# Substitutions in a minibinder against a Pseudomonas response regulator

The starting design is a helical minibinder of 70 residues that rests its first and third helices against a putative two-component system response regulator from Pseudomonas. All structures and binding outcomes here are computed predictions, not laboratory measurements.

Target sequence, possibly one domain of the protein: MPTLESASATPPTAVLCEDEELVRELVRDVLEMEGFSVASFSTADAGWDYLQNHLNEVVLLVSDICMPGRLNGIDLARLAASACPELHVVLSSAYCAGADLPRRDHSFFLSKPWKLEHLIQVCHKTMKELKSKGGS

Starting design: SDALEQYVEFLYDELVEAAREVFGEEDEEELEEIEEEIYAMLLKAAEGGSPRELIRFYKEYIRRLERRAQ

Co-folded model of the target and the binder:
């Protein structure tokens, strides 16, 4: 991939888990426009495989709760929070009752039909926090 | 394309929900006019053929709604 100005630039990575192709592609476009490199998956199982092998570069997890496979999005969020407590997590569902996440500081819940504006706000918060940590 | 039309429908629903949070029950007639405007403007933005132009319009419209809210 040719880069004009930033041959060494590595955008932060967001993992996206969404089984509906339209929603997955739209959310990927939103995340890329907000400055993330996106690794997208149709199952939580595949998202977890990627996340645990890329913990140093993933800063945001966006996942639907209900997806095919062995893990659901709550399972994924719980695993991710244990592996990377500072990871920002956005879960999307009409149902979040009884969900138990280890950390609440970086977890956000969106109902369906979900509010894309809220996702964008979390993206801005994530990027702002990264800038603060990088000693900008 | 079929994907672009589906983006329009998705973003329309998102913008209508956002507008409903700004306008109260007493603004029902104005809300209906806004919903029609949102759809027309999304279709116009889609004429460029770019999903990202639609998302850019969505973001701009959300900012407009935020300025209207107290």
């Amino acid at each position: 991939m040719p880069t004009l100005e930033s041959a060494s630039a590595t955008p932060p990575t967001a993992v996206l888990c969404e089984d509906e192709e339209l929603v997955r592609e739209l959310v990927r476009d939103v995340l890329e426009m907000e400055g993330f490199s996106v690794a997208s998956f149709s199952t939580a199982d595949a998202g977890w495989d990627y996340l645990q092998n890329h913990l140093n570069e993933v800063v945001l997890l966006v996942s639907d709760i209900c997806m095919p496979g062995r893990l659901n999005g709550i399972d994924l969020a719980r695993l991710a929070a244990s592996a990377c407590p500072e990871l920002h997590v956005v879960l999307s569902s009409a149902y979040c009752a009884g969900a138990d996440l280890p950390r609440r500081d970086h977890s956000f819940f969106l109902s369906k039909p979900w509010k894309l504006e809220h996702l964008i706000q979390v993206c801005h918060k994530t990027m702002k926090e990264l800038k603060s940590k990088g000693g900008s | 394309s079929d994907a672009l039309e589906q983006y329009v429908e998705f973003l329309y629903d998102e913008l209508v929900e956002a507008a409903r949070e700004v306008f109260g029950e007493e603004d029902e007639e104005e809300l209906e006019e806004i919903e029609e405007e949102i759809y027309a403007m999304l279709l116009k933005a889609a004429e460029g053929g770019s999903p990202r132009e639609l998302i850019r319009f969505y973001k701009e419209y959300i900012r407009r709604l935020e300025r209207r809210a107290q």

From the binder's helix 1, Gln6, Tyr7, Phe10 and Leu11 cover a patch around target Leu22 and Leu26, while Glu14 and Glu21 meet target Lys115. From helix 3, Arg52 and Ile55 face the target helix bearing Asp29 and Met33, and Tyr58, Lys59 and Ile62 reach the one bearing Leu116, Glu117 and Ile120. This design is the first running best, and each variant is made from the running best of the moment.

## Variant 1

Changing tyrosine 58 to histidine renders the binder far less sticky in the prediction. The tyrosine lies against target Leu116 and hydrogen-bonds to the backbone of target Glu117. With histidine, no reliable pose emerges, perhaps because the shorter ring cannot serve both roles.

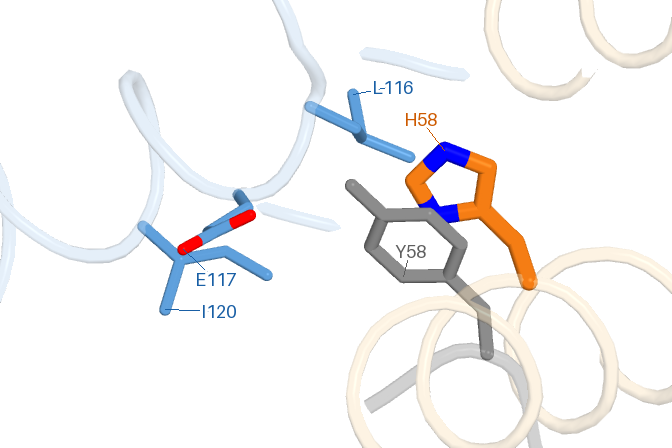
Tyrosine 58 (gray) to histidine (orange), with target Leu116, Glu117 and Ile120 (blue). Dashes in these pictures mark polar contacts in a single prediction; the description keeps to bonds found in a majority of the models.

## Variant 2

Against the running best, isoleucine 55 to lysine is predicted to make a much poorer binder. Isoleucine nestles among target Asp29, Val30 and Met33, whereas the lysine variant cannot be placed with confidence. A charge is probably costly to bury in this largely nonpolar spot.

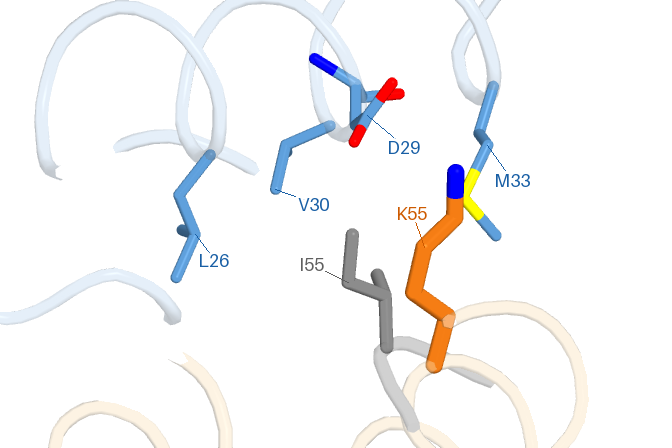
Isoleucine 55 to lysine, laid onto the earlier pose, with target Asp29, Val30 and Met33.

## Variant 3

The model suggests that tyrosine 58 to serine leaves affinity far lower than before. The binder's placement becomes uncertain. Serine keeps a hydroxyl but is presumably too short to reach the target's Glu117 backbone or cover its Leu116.

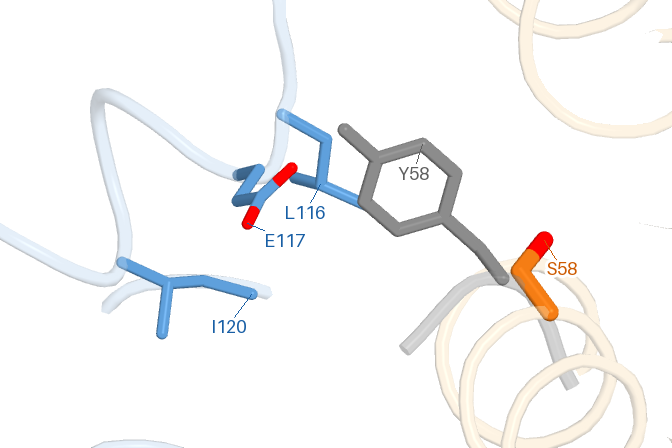
Tyrosine 58 to serine, with target Leu116, Glu117 and Ile120.

## Variant 4

Changing isoleucine 55 to valine sharply reduces the binder's computed stickiness. Valine is also branched and nonpolar, and just one carbon smaller, yet it gives no dependable pose. The fit against target Val30 and Met33 seems to need more than hydrophobicity alone.

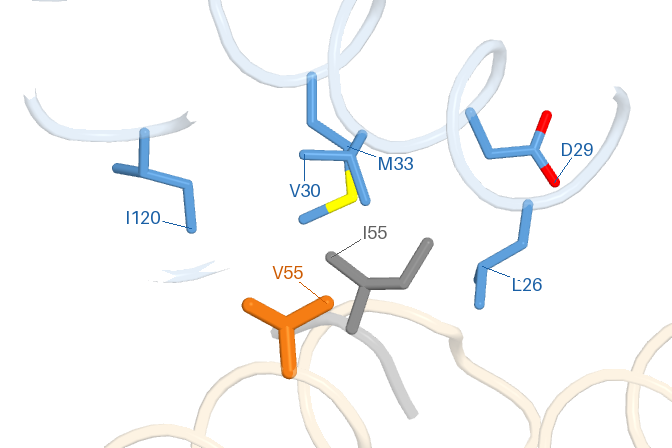
Isoleucine 55 to valine, with target Leu26, Val30 and Met33.

## Variant 5

Tyrosine 7 to alanine is expected to give a much poorer binder than the running best. The tyrosine covers target Leu22 and Leu26 and hydrogen-bonds to the target's Asp29 and the backbone of its Glu25 and Leu26. Alanine has neither ring nor hydroxyl, which may explain why no convincing arrangement is found.

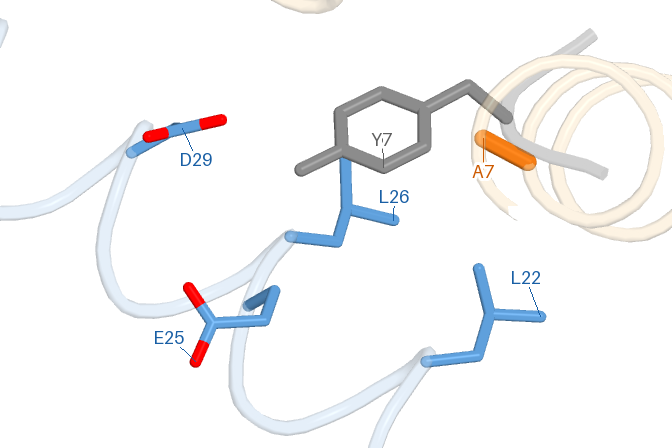
Tyrosine 7 to alanine, with target Leu22, Glu25, Leu26 and Asp29.

## Variant 6

In the model, arginine 52 to serine lowers affinity. Serine still touches target Met33, but the arginine's salt bridges to target Asp29 and Glu32 disappear. This acidic patch appears to favor a long, positive side chain.

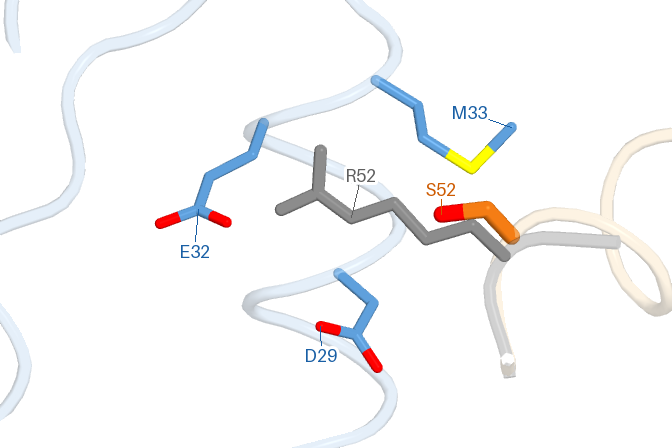
Arginine 52 to serine, with target Asp29, Glu32 and Met33.

## Variant 7

Changing isoleucine 55 to tyrosine renders the modelled binder far less sticky. Its pose is unresolved, and the ring may be too bulky for the space beside target Val30 and Met33. Charged, smaller and larger replacements all fare badly, suggesting a close fit to isoleucine's shape.

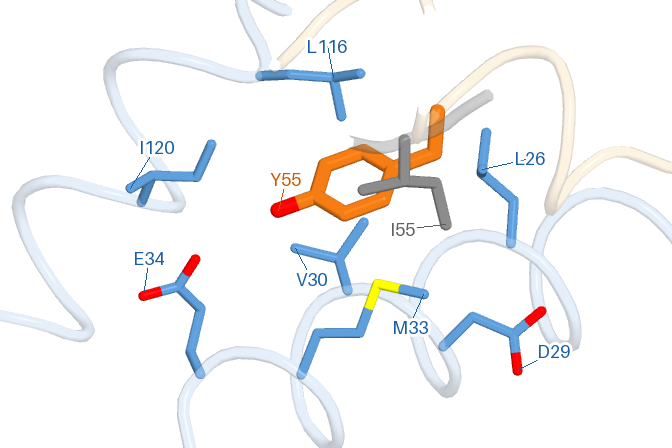
Isoleucine 55 to tyrosine, with target Asp29, Val30, Met33 and Ile120.

## Variant 8

Compared with the running best, tyrosine 58 to asparagine is predicted to make a far weaker binder. No trustworthy pose results. Like histidine and serine, asparagine can hydrogen-bond, but it probably lacks the length and surface to span target Leu116 and Glu117.

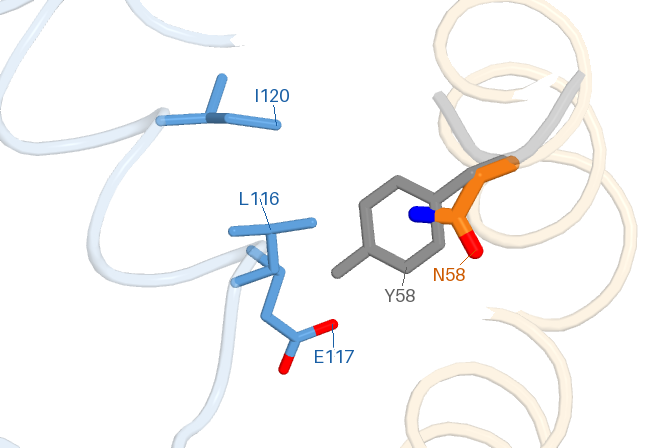
Tyrosine 58 to asparagine, laid onto the earlier pose, with target Leu116, Glu117 and Ile120.

## Variant 9

The model suggests that arginine 56 to tyrosine, in helix 3, leaves affinity lower. Either residue only grazes target Met33, but binder Arg52 loses its salt bridge to target Asp29. The cost may therefore be indirect.

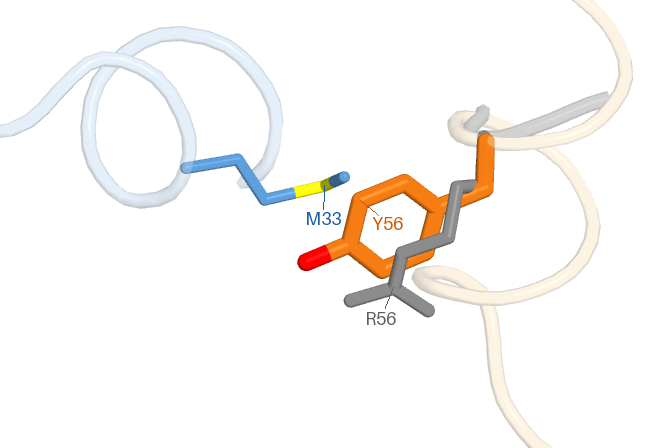
Arginine 56 to tyrosine, with target Met33.

## Variant 10

Changing alanine 18 to histidine, in helix 1, makes the binder less sticky in the prediction. Both side chains merely brush target Glu117, so the contacts do not explain the decline.

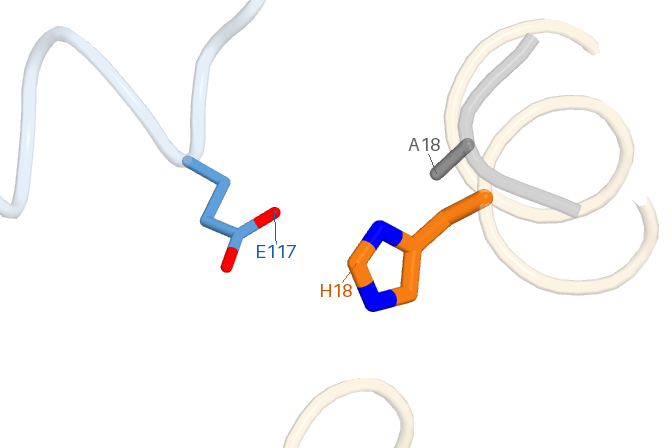
Alanine 18 to histidine, with target Glu117.

## Variant 11

Against the running best, lysine 59 to tyrosine is expected to give a poorer binder. Tyrosine keeps the contact with target Ile120 and leans on target Met33 and Glu34, but a hydrogen bond replaces the salt bridge to Glu34. Binder Arg52 and Ile55 also lose their hold on Met33, so the ring seems to gain contact at its neighbors' expense.

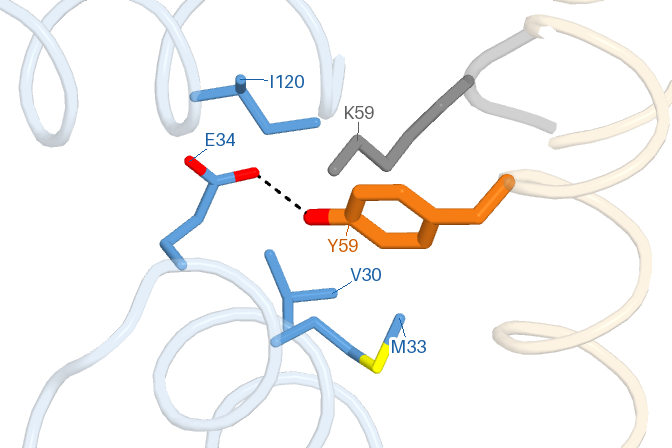
Lysine 59 to tyrosine, with target Met33, Glu34 and Ile120.

## Variant 12

Glutamate 21 to aspartate leaves computed affinity about where it was. The shorter acid preserves the salt bridge to target Lys115, which plausibly explains the tolerance. Binder Glu14 gains a hydrogen bond to the backbone of target Trp114, without evident benefit. The starting design remains the running best.

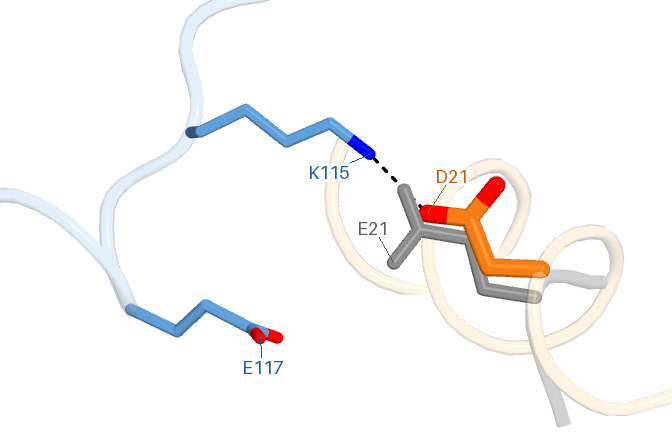
Glutamate 21 to aspartate, with target Lys115 and Glu117.

## Variant 13

Changing alanine 3 to lysine renders the modelled binder stickier. Alanine, near the start of helix 1, scarcely reaches target Leu22, whereas lysine forms a salt bridge with target Asp29. Binder Arg52 gives up its own bridge to that residue, so the gain may come from sharing the acidic patch between the helices. Lys3 is carried forward.

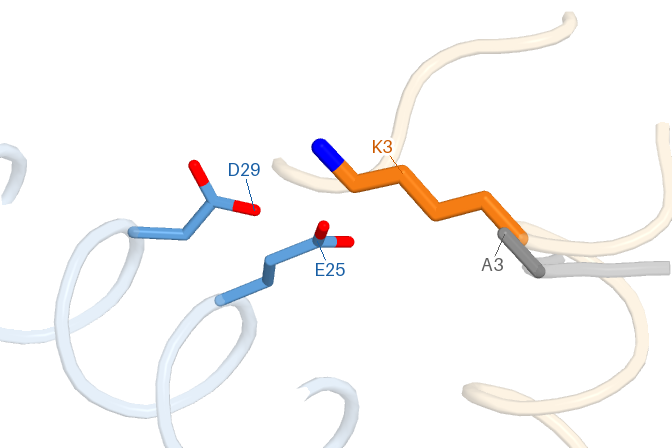
Alanine 3 to lysine, with target Glu25 and Asp29.

## Variant 14

Against the new running best, phenylalanine 10 to methionine is predicted to make a poorer binder. The ring here contacts target Val23, Leu26, Trp114 and Leu116, while methionine reaches only target Leu22 and Leu26. Binder Leu11 also parts from Leu26. Gains elsewhere, including a salt bridge from binder Glu17 to target Lys115, apparently cannot replace the ring's broad coverage.

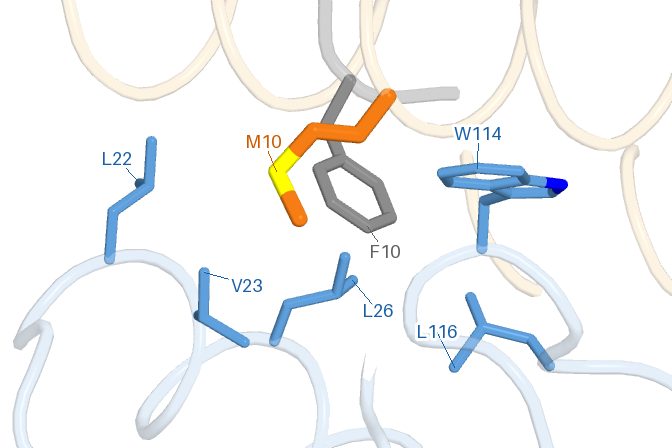
Phenylalanine 10 to methionine, with target Leu22, Val23, Leu26, Trp114 and Leu116.

## Variant 15

The model suggests that tyrosine 7 to leucine leaves affinity much lower. Leucine retains only the contact with target Leu26, which loses binder Leu11 as a partner and gains binder Ile55. A nonpolar side chain without tyrosine's reach and hydrogen bonds seems insufficient.

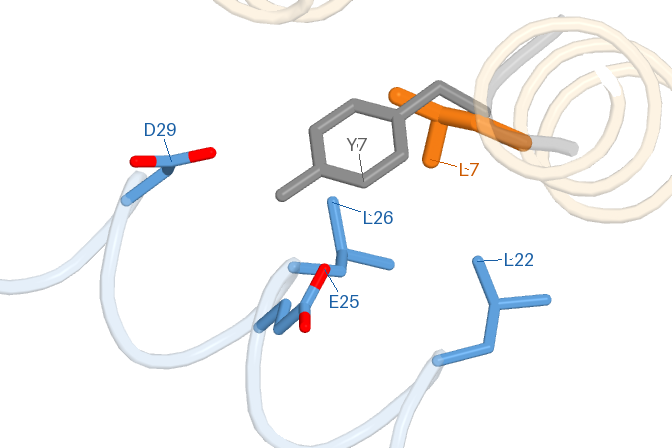
Tyrosine 7 to leucine, with target Leu22, Glu25, Leu26 and Asp29.

## Variant 16

Changing tyrosine 7 to tryptophan greatly reduces predicted stickiness. Tryptophan still covers target Leu22 and Leu26 but makes none of tyrosine's hydrogen bonds. Other contacts shift too, and binder Glu21 loses its salt bridge to target Lys115. Together with alanine and leucine, this result points to the importance of the tyrosine hydroxyl.

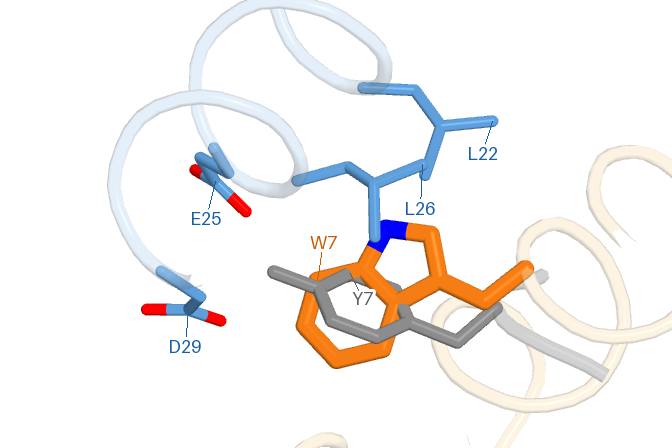
Tyrosine 7 to tryptophan, with target Leu22, Glu25, Leu26 and Asp29.

## Variant 17

Against the running best, glutamate 66 to glutamine is predicted to make a better binder. The glutamate, in helix 3, has no lasting contact with the target, whereas glutamine settles against target Trp114 in a loop. Binder Ala18 and Glu21 also close on that tryptophan, with Glu21 trading its salt bridge to target Lys115 for a hydrogen bond to Trp114. A neutral amide may sit more easily beside the ring and the nearby target Glu117. Gln66 is kept.

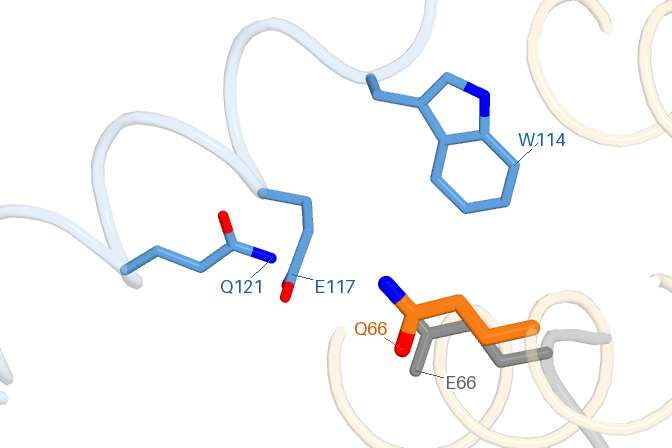
Glutamate 66 to glutamine, with target Trp114, Glu117 and Gln121.

## The final design

The overall best combines alanine 3 to lysine with glutamate 66 to glutamine. It is predicted to bind far better than the starting design, and its interface is modelled with confidence.

Final sequence: SDKLEQYVEFLYDELVEAAREVFGEEDEEELEEIEEEIYAMLLKAAEGGSPRELIRFYKEYIRRLQRRAQ

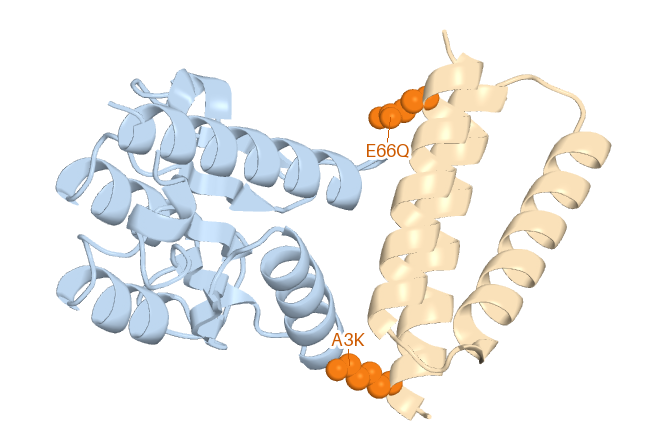
The final complex, with the target pale blue, the binder pale orange, and the substituted Lys3 and Gln66 as orange spheres.

## What this target wants

The predictions favor an interface built on binder Tyr7, Ile55 and Tyr58. The tyrosines each combine packing against target leucine with hydrogen bonding to the target's backbone, and the isoleucine fits beside target Val30 and Met33. Binder position 10 does better with phenylalanine than with methionine.

Around this core, they favor positive side chains at binder positions 3, 52 and 59, facing target Asp29, Glu32 and Glu34 respectively. Neutral glutamine is preferred to glutamate at position 66, where it joins binder Ala18, Glu21, Val22 and Ile62 around target Trp114.

The changes to avoid, by these predictions, are removing the positive charge at 52 or 59, placing histidine at 18 or tyrosine at 56, and above all replacing residues 7, 55 or 58, where even isoleucine to valine carries a large cost.